# A nanobody against the Micromonospora GTPase HflX

A leucine on a strand of HflX, a GTPase associated with the 50S ribosomal subunit, is the landmark of this site. The starting nanobody gathers CDR2 and CDR3 side chains around it. All structures and outcomes described here are model predictions, and none comes from an experiment.

Target: MLAGVDVALVGLFSAKDKEFGRKLDLLAASVEARGGHVVSRHVQRRGVSSGGVDKMATPFSRRTLLSPGKAREVADACRACGVGVAIFANPLTDHQRAVLNDMFGCLVISGEDLR

Starting nanobody: QVQLQESGGGLVQAGGSLTLSCAVSGLISSVNTVGWFRQAPGKEREFVAAIFLGFDQSYYTDSVKGRFTISRDNAKNTVFLQMNSLKPEDTAVYYCAAGSDYRVGLLVRPESWKYWGQGTQVTVSS

Predicted starting complex, target first:
Amino acid sequence: MLAGVDVALVGLFSAKDKEFGRKLDLLAASVEARGGHVVSRHVQRRGVSSGGVDKMATPFSRRTLLSPGKAREVADACRACGVGVAIFANPLTDHQRAVLNDMFGCLVISGEDLR
Amino acid sequence: QVQLQESGGGLVQAGGSLTLSCAVSGLISSVNTVGWFRQAPGKEREFVAAIFLGFDQSYYTDSVKGRFTISRDNAKNTVFLQMNSLKPEDTAVYYCAAGSDYRVGLLVRPESWKYWGQGTQVTVSS
Repeated sequence: MLAGVDVALVGLFSAKDKEFGRKLDLLAASVEARGGHVVSRHVQRRGVSSGGVDKMATPFSRRTLLSPGKAREVADACRACGVGVAIFANPLTDHQRAVLNDMFGCLVISGEDLR
Repeated sequence: QVQLQESGGGLVQAGGSLTLSCAVSGLISSVNTVGWFRQAPGKEREFVAAIFLGFDQSYYTDSVKGRFTISRDNAKNTVFLQMNSLKPEDTAVYYCAAGSDYRVGLLVRPESWKYWGQGTQVTVSS
């Protein structure tokens, strides 16, 4: 399904997540094992407020997961590189997939869809 | 070589429902995407919906969102278009198409699709 396809990886991670690079490396390996080519990686980090409450699991947007500026940045990169599939390290709702499909101009899935 | 055969077209009253089927055969491993187009008399063939077979995910033109559902039977290589709340403006010949691209801007273009069925007529009476 991914043979010969250029892939963008996308992820929203807590600023305290020290494993985000490893998570993306594993996802990239899964893509390459299926014949895909990872051509870009897009990371958004979310800080915590002073006081120590972990807010990093909360999306910036219910529609796209990402902040509006970041979502547009990734969309522009996907078009410029001719990306066929964008793969999020995060789970996505059906609504988010539909919105991101439109914005990015390509198929948008999560890492769960590769199993 | 991939072959597509549509079925399920017919005459239906406005507000009614109809399910179209597209049987996909031949070298199916070369197909990533199946879509539906339609062509009304005097108009160009227009994109309706597509399904990304390996990921069971769908894309729709705005005029059919919420009314049409594209789906597939995993075991039988058959793609369906469930059409609800039909309107006279949905009257057209409906074509099934197969291709390999995941990019949405290419899916809406008939010239981007490699294989085509012969079409099935859907007529919605007022």

Numbering runs sequentially along each chain and follows no antibody scheme. Each mutant is made from, and compared with, the best design so far, called the parent.

## CDR2 and CDR3 around the target's Leu107

Q57E alters a CDR2 glutamine that packs on the target's Leu107 and hydrogen-bonds to Arg97 and the Val108 backbone. Swap in glutamate and the nanobody ends up a far weaker predicted binder, with no reliable pose. A charge near Arg97 looks attractive, but glutamate lacks the amide's hydrogen-bond donor, which the Val108 backbone may need.

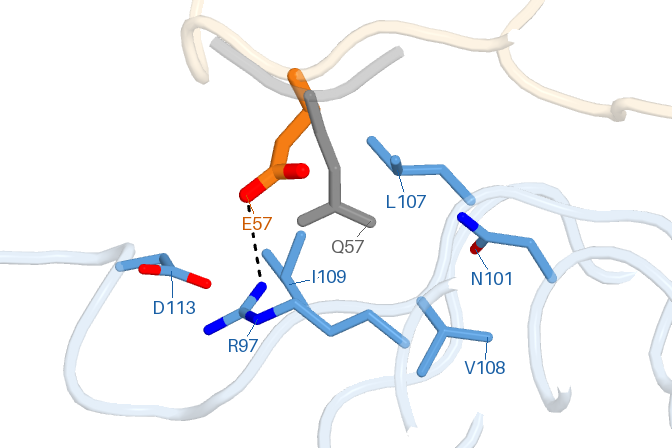
Q57E near the target's Arg97, Leu107 and Val108, with the old side chain gray, the new one orange and target residues blue. The close-ups each come from a single predicted structure, whose polar contacts are dashed; the description keeps to bonds found in a majority of the models.

Y102V shortens a CDR3 tyrosine that lies against the target's Val5, Gly84, Val85 and Leu107 and hydrogen-bonds to the backbones of Met1 and Leu107. The substitution severely impairs predicted binding, and the model cannot place the nanobody with confidence. Valine is probably too short to cover this patch or reach Met1.

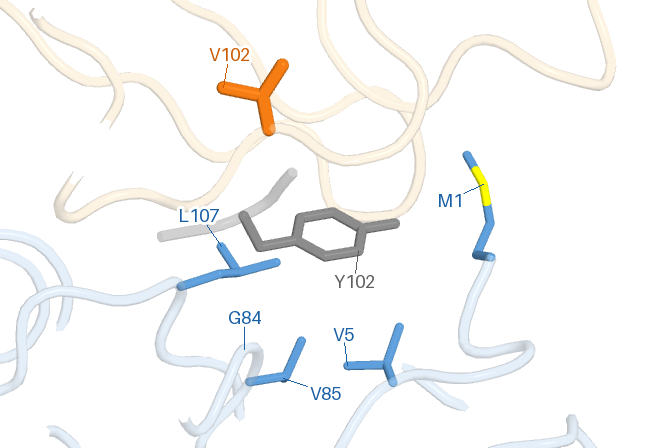
Y102V, superposed on the parent's pose, with the target's Met1, Val5, Val85 and Leu107.

G54P replaces a CDR2 glycine that only grazes the target's Met1. Carrying proline, the modelled complex appears far less stable than the parent's, and its geometry is uncertain. So faint a contact cannot explain this; the loop may need a backbone conformation that proline forbids.

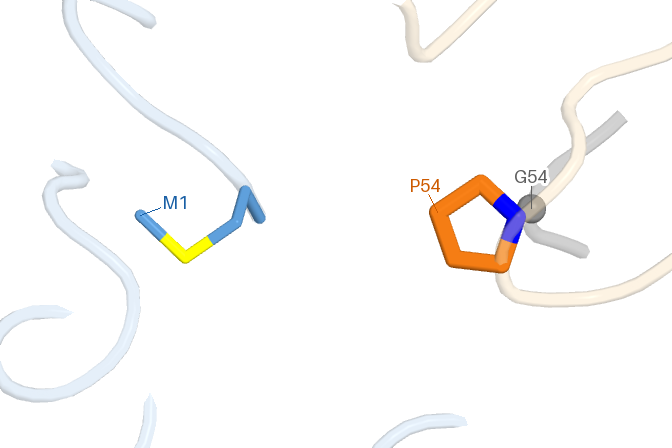
G54P beside the target's Met1.

Y102R puts a long, charged side chain in place of the tyrosine spanning the target's Met1, Val85 and Leu107. Much predicted affinity is lost, and no convincing pose emerges. Arginine has reach, but presumably makes a poor cover for a largely nonpolar surface.

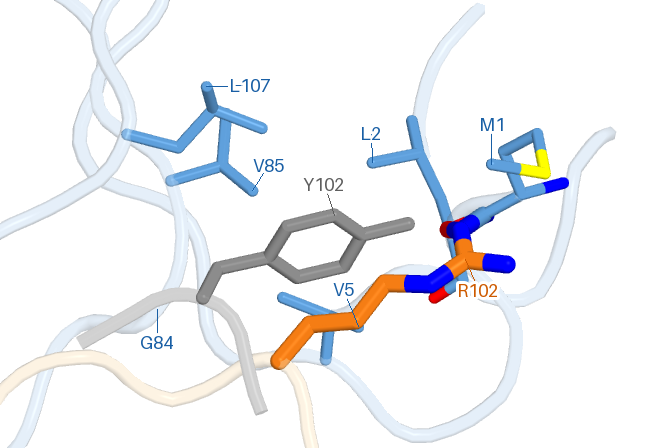
Y102R among the target's Met1, Val5, Gly84, Val85 and Leu107.

F55K exchanges the CDR2 phenylalanine resting on the target's Met1, Leu107 and Ile109. The substitution seems to hurt predicted binding badly, leaving the docking unresolved. Lysine likely gives up the ring's broad packing while bringing a charge to hydrophobic neighbors.

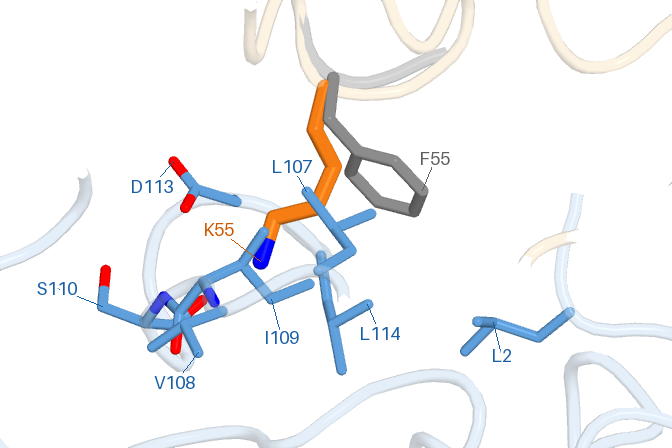
F55K, superposed on the parent's pose, near the target's Leu107, Ile109 and Asp113.

## CDR3 along the target's loops

G105T adds a side chain to the nanobody's Gly105, which just brushes the target's own Gly105. With threonine, the nanobody is predicted to be a stronger binder, and this mutant becomes the parent. The contact stays marginal and offers no explanation, though replacing glycine may usefully stiffen CDR3.

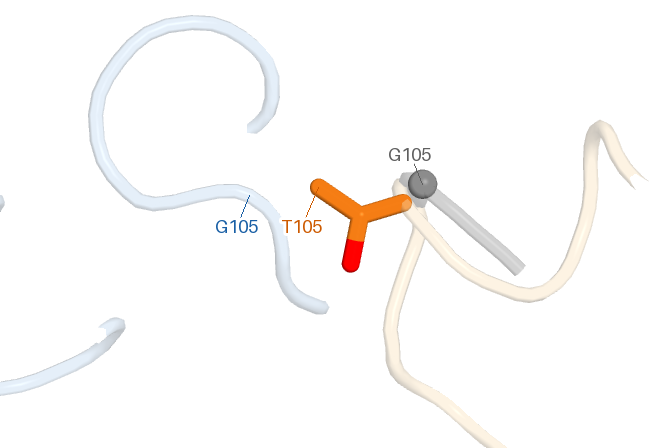
The nanobody's G105T opposite the target's Gly105.

V104T trades a methyl for a hydroxyl in the neighboring valine, which packs on the target's Gly105 and Cys106 and makes a main-chain hydrogen bond with that glycine. The substitution boosts predicted binding and is carried forward. Thr104 keeps the main-chain bond and adds side-chain hydrogen bonds to the backbone of Gly105 and Cys106. The nanobody's Thr105 now also pairs with the target's Gly105, backbone to backbone. Threonine probably suits the spot because it keeps valine's shape while satisfying polar main-chain groups.

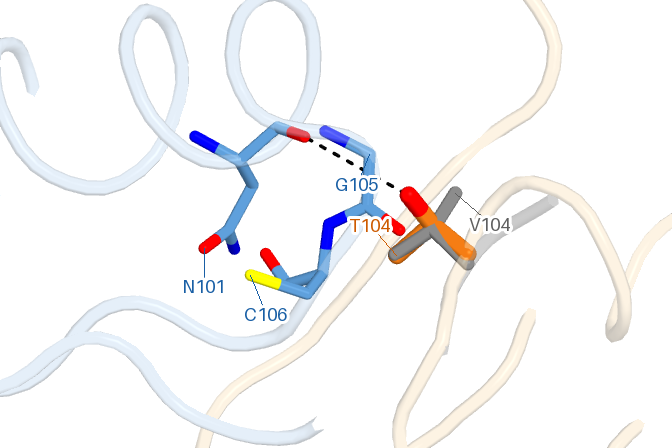
V104T with the target's Asn101, Gly105 and Cys106.

T104Y puts an aromatic ring where that threonine bonds to the target's Gly105 and Cys106. The modelled complex appears less stable than the parent's, so threonine stays. Tyrosine packs on Asn101, Gly105 and Cys106 and retains the main-chain bond, but the side-chain bonds disappear. Farther off, the nanobody's Gln57 loses its hydrogen bond to Arg97, and its Tyr59 and Lys65 lose their bonds to the target's Asp102. The extra bulk may shift the whole nanobody.

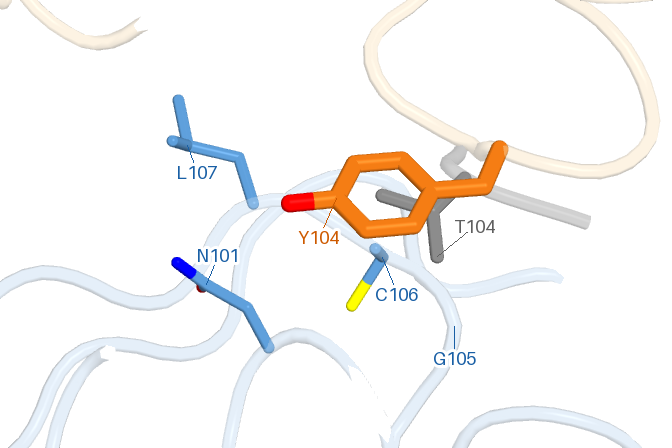
T104Y against the target's Asn101, Gly105, Cys106 and Leu107.

R103H changes a CDR3 arginine lying along the target's Gly82, Val83 and Gly84. As a result, predicted affinity falls steeply, and the model finds no dependable pose. The arginine makes no salt bridge, so its value may lie in a long, flexible side chain that histidine's compact ring cannot imitate.

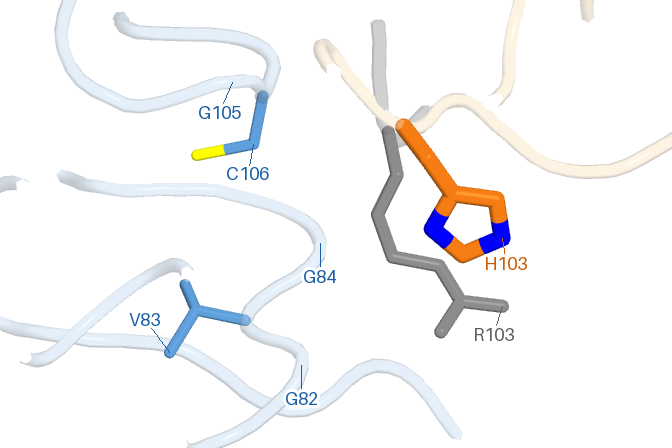
R103H, superposed on the parent's pose, beside the target's Gly82, Val83 and Gly84.

## The aromatic side chains of the interface

Y59K replaces a CDR2 tyrosine that packs against and hydrogen-bonds to the target's Asp102. The substitution seems to hurt predicted binding. Lys59 does form a salt bridge with Asp102, but the nanobody's framework Lys65 loses its own, and Gln57 lets go of the target's Arg97. The new lysine apparently takes over an existing partnership at a cost to its neighbors.

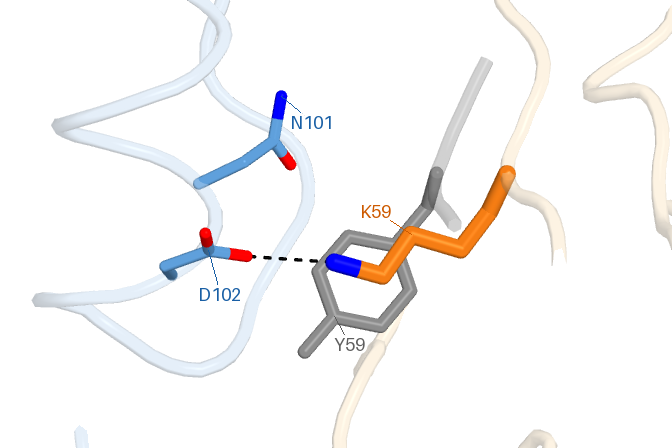
Y59K facing the target's Asn101 and Asp102.

Y102W enlarges the CDR3 ring that covers the target's Val5, Gly84, Val85 and Leu107. Swap in tryptophan and the nanobody ends up a much weaker predicted binder, without a trustworthy pose. Aromatic character alone appears insufficient: the indole may fit poorly, and it lacks the hydroxyl that probably bonds to the Met1 backbone.

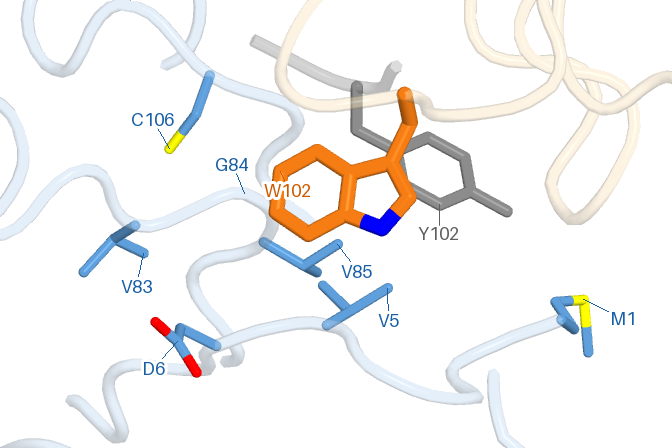
Y102W, superposed on the parent's pose, with the target's Met1, Val5, Gly84 and Val85.

F55A removes the CDR2 ring from the target's Met1, Leu107 and Ile109. This sharply impairs predicted binding. Alanine reaches only Leu107, and the nanobody's Thr105 loses its main-chain bond to the target's Gly105. Since alanine carries no charge, missing nonpolar bulk is the likeliest problem it shares with the earlier lysine.

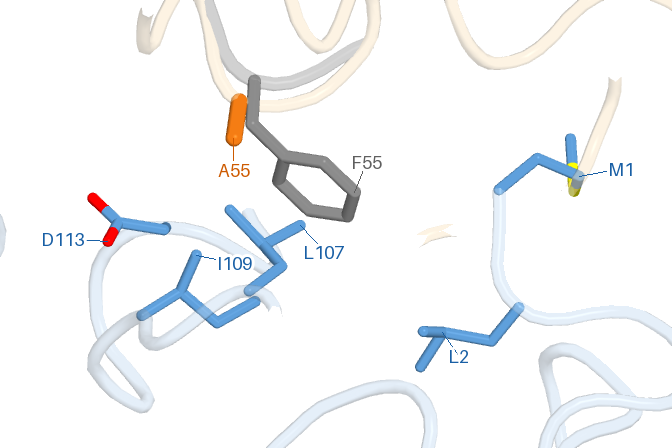
F55A near the target's Met1, Leu107 and Ile109.

## CDR3 between the target's Gly105 and Val85

T105R lengthens the nanobody threonine that packs on the target's Gly105 and pairs with its backbone. Carrying arginine, the modelled complex appears more stable, and this mutant takes over as parent. Both interactions persist, while the nanobody's Tyr59 gains packing on the target's Asn101 and its Arg103 slips off Gly82. Arg105 forms no salt bridge, and these small shifts do not clearly account for the improvement.

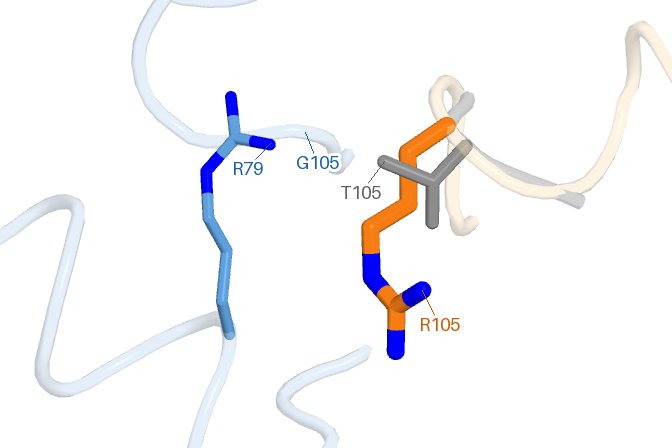
T105R with the target's Arg79 and Gly105.

R103E reverses the charge of the CDR3 arginine, which now rests on the target's Val83 and Gly84. Predicted affinity drops heavily, and the pose becomes uncertain. Like histidine, glutamate is shorter and lacks arginine's firm positive charge, so length, charge or both could matter.

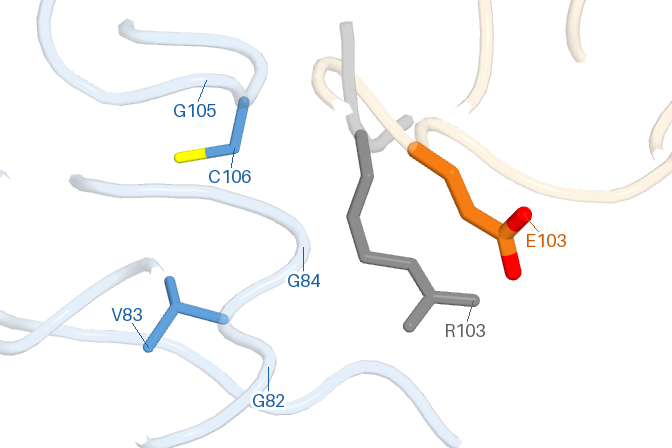
R103E, superposed on the parent's pose, by the target's Gly82, Val83 and Gly84.

Y102R comes up again in the current parent, where the tyrosine still bonds to the target's Met1 and Leu107 and covers Val5, Gly84 and Val85. The substitution seems to hurt predicted binding greatly. This time there is a pose to inspect: arginine keeps the hydrogen bonds and the Leu107 packing but abandons Val5, Gly84 and Val85, while the nanobody's Arg103 leaves Val83. Hydrogen bonds apparently cannot make up for the ring's close fit.

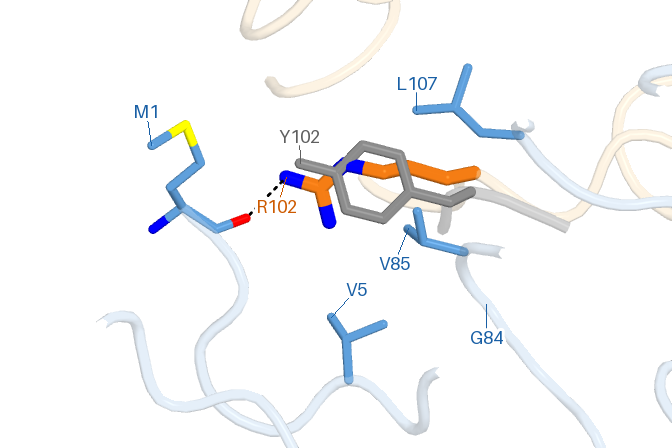
Y102R with the target's Met1, Val5, Gly84, Val85 and Leu107.

## The interface as a whole

The best design is the starting nanobody with V104T+G105R, position 105 having passed through threonine. It is predicted to bind far better than the start, with a confidently modelled interface.

Final nanobody: QVQLQESGGGLVQAGGSLTLSCAVSGLISSVNTVGWFRQAPGKEREFVAAIFLGFDQSYYTDSVKGRFTISRDNAKNTVFLQMNSLKPEDTAVYYCAAGSDYRTRLLVRPESWKYWGQGTQVTVSS

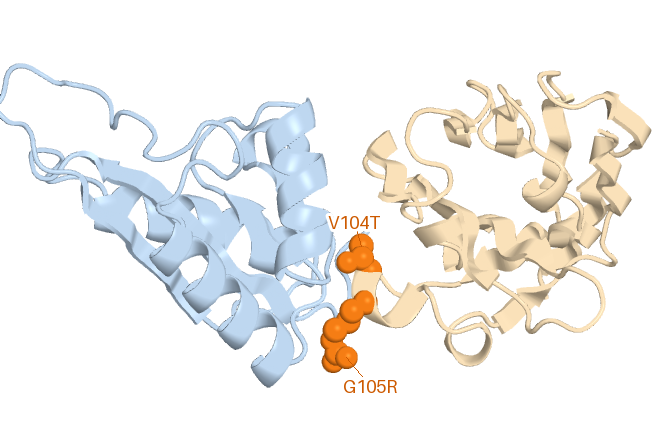
The final complex, with the target pale blue, the nanobody pale orange and the side chains that differ from the start as orange spheres.

The predictions favor an aromatic cover around the target's Leu107, supplied by the nanobody's Phe55 and Tyr102, along with the untested Phe52. At the polar edge they favor a neutral amide at nanobody position 57, with Tyr59 and Lys65 sharing the target's Asp102. In CDR3 they favor arginine at 103, a small hydroxyl-bearing side chain at 104 to engage the target's backbone from Asn101 to Cys106, and arginine at 105, where threonine also improves on glycine.

On the nanobody, they argue against proline at 54, shrinking or charging either tested ring on the hydrophobic patch, tryptophan at 102, shorter side chains at 103 and bulk at 104. They also discourage adding a charge at 57 or 59 merely because the target offers an opposite one nearby.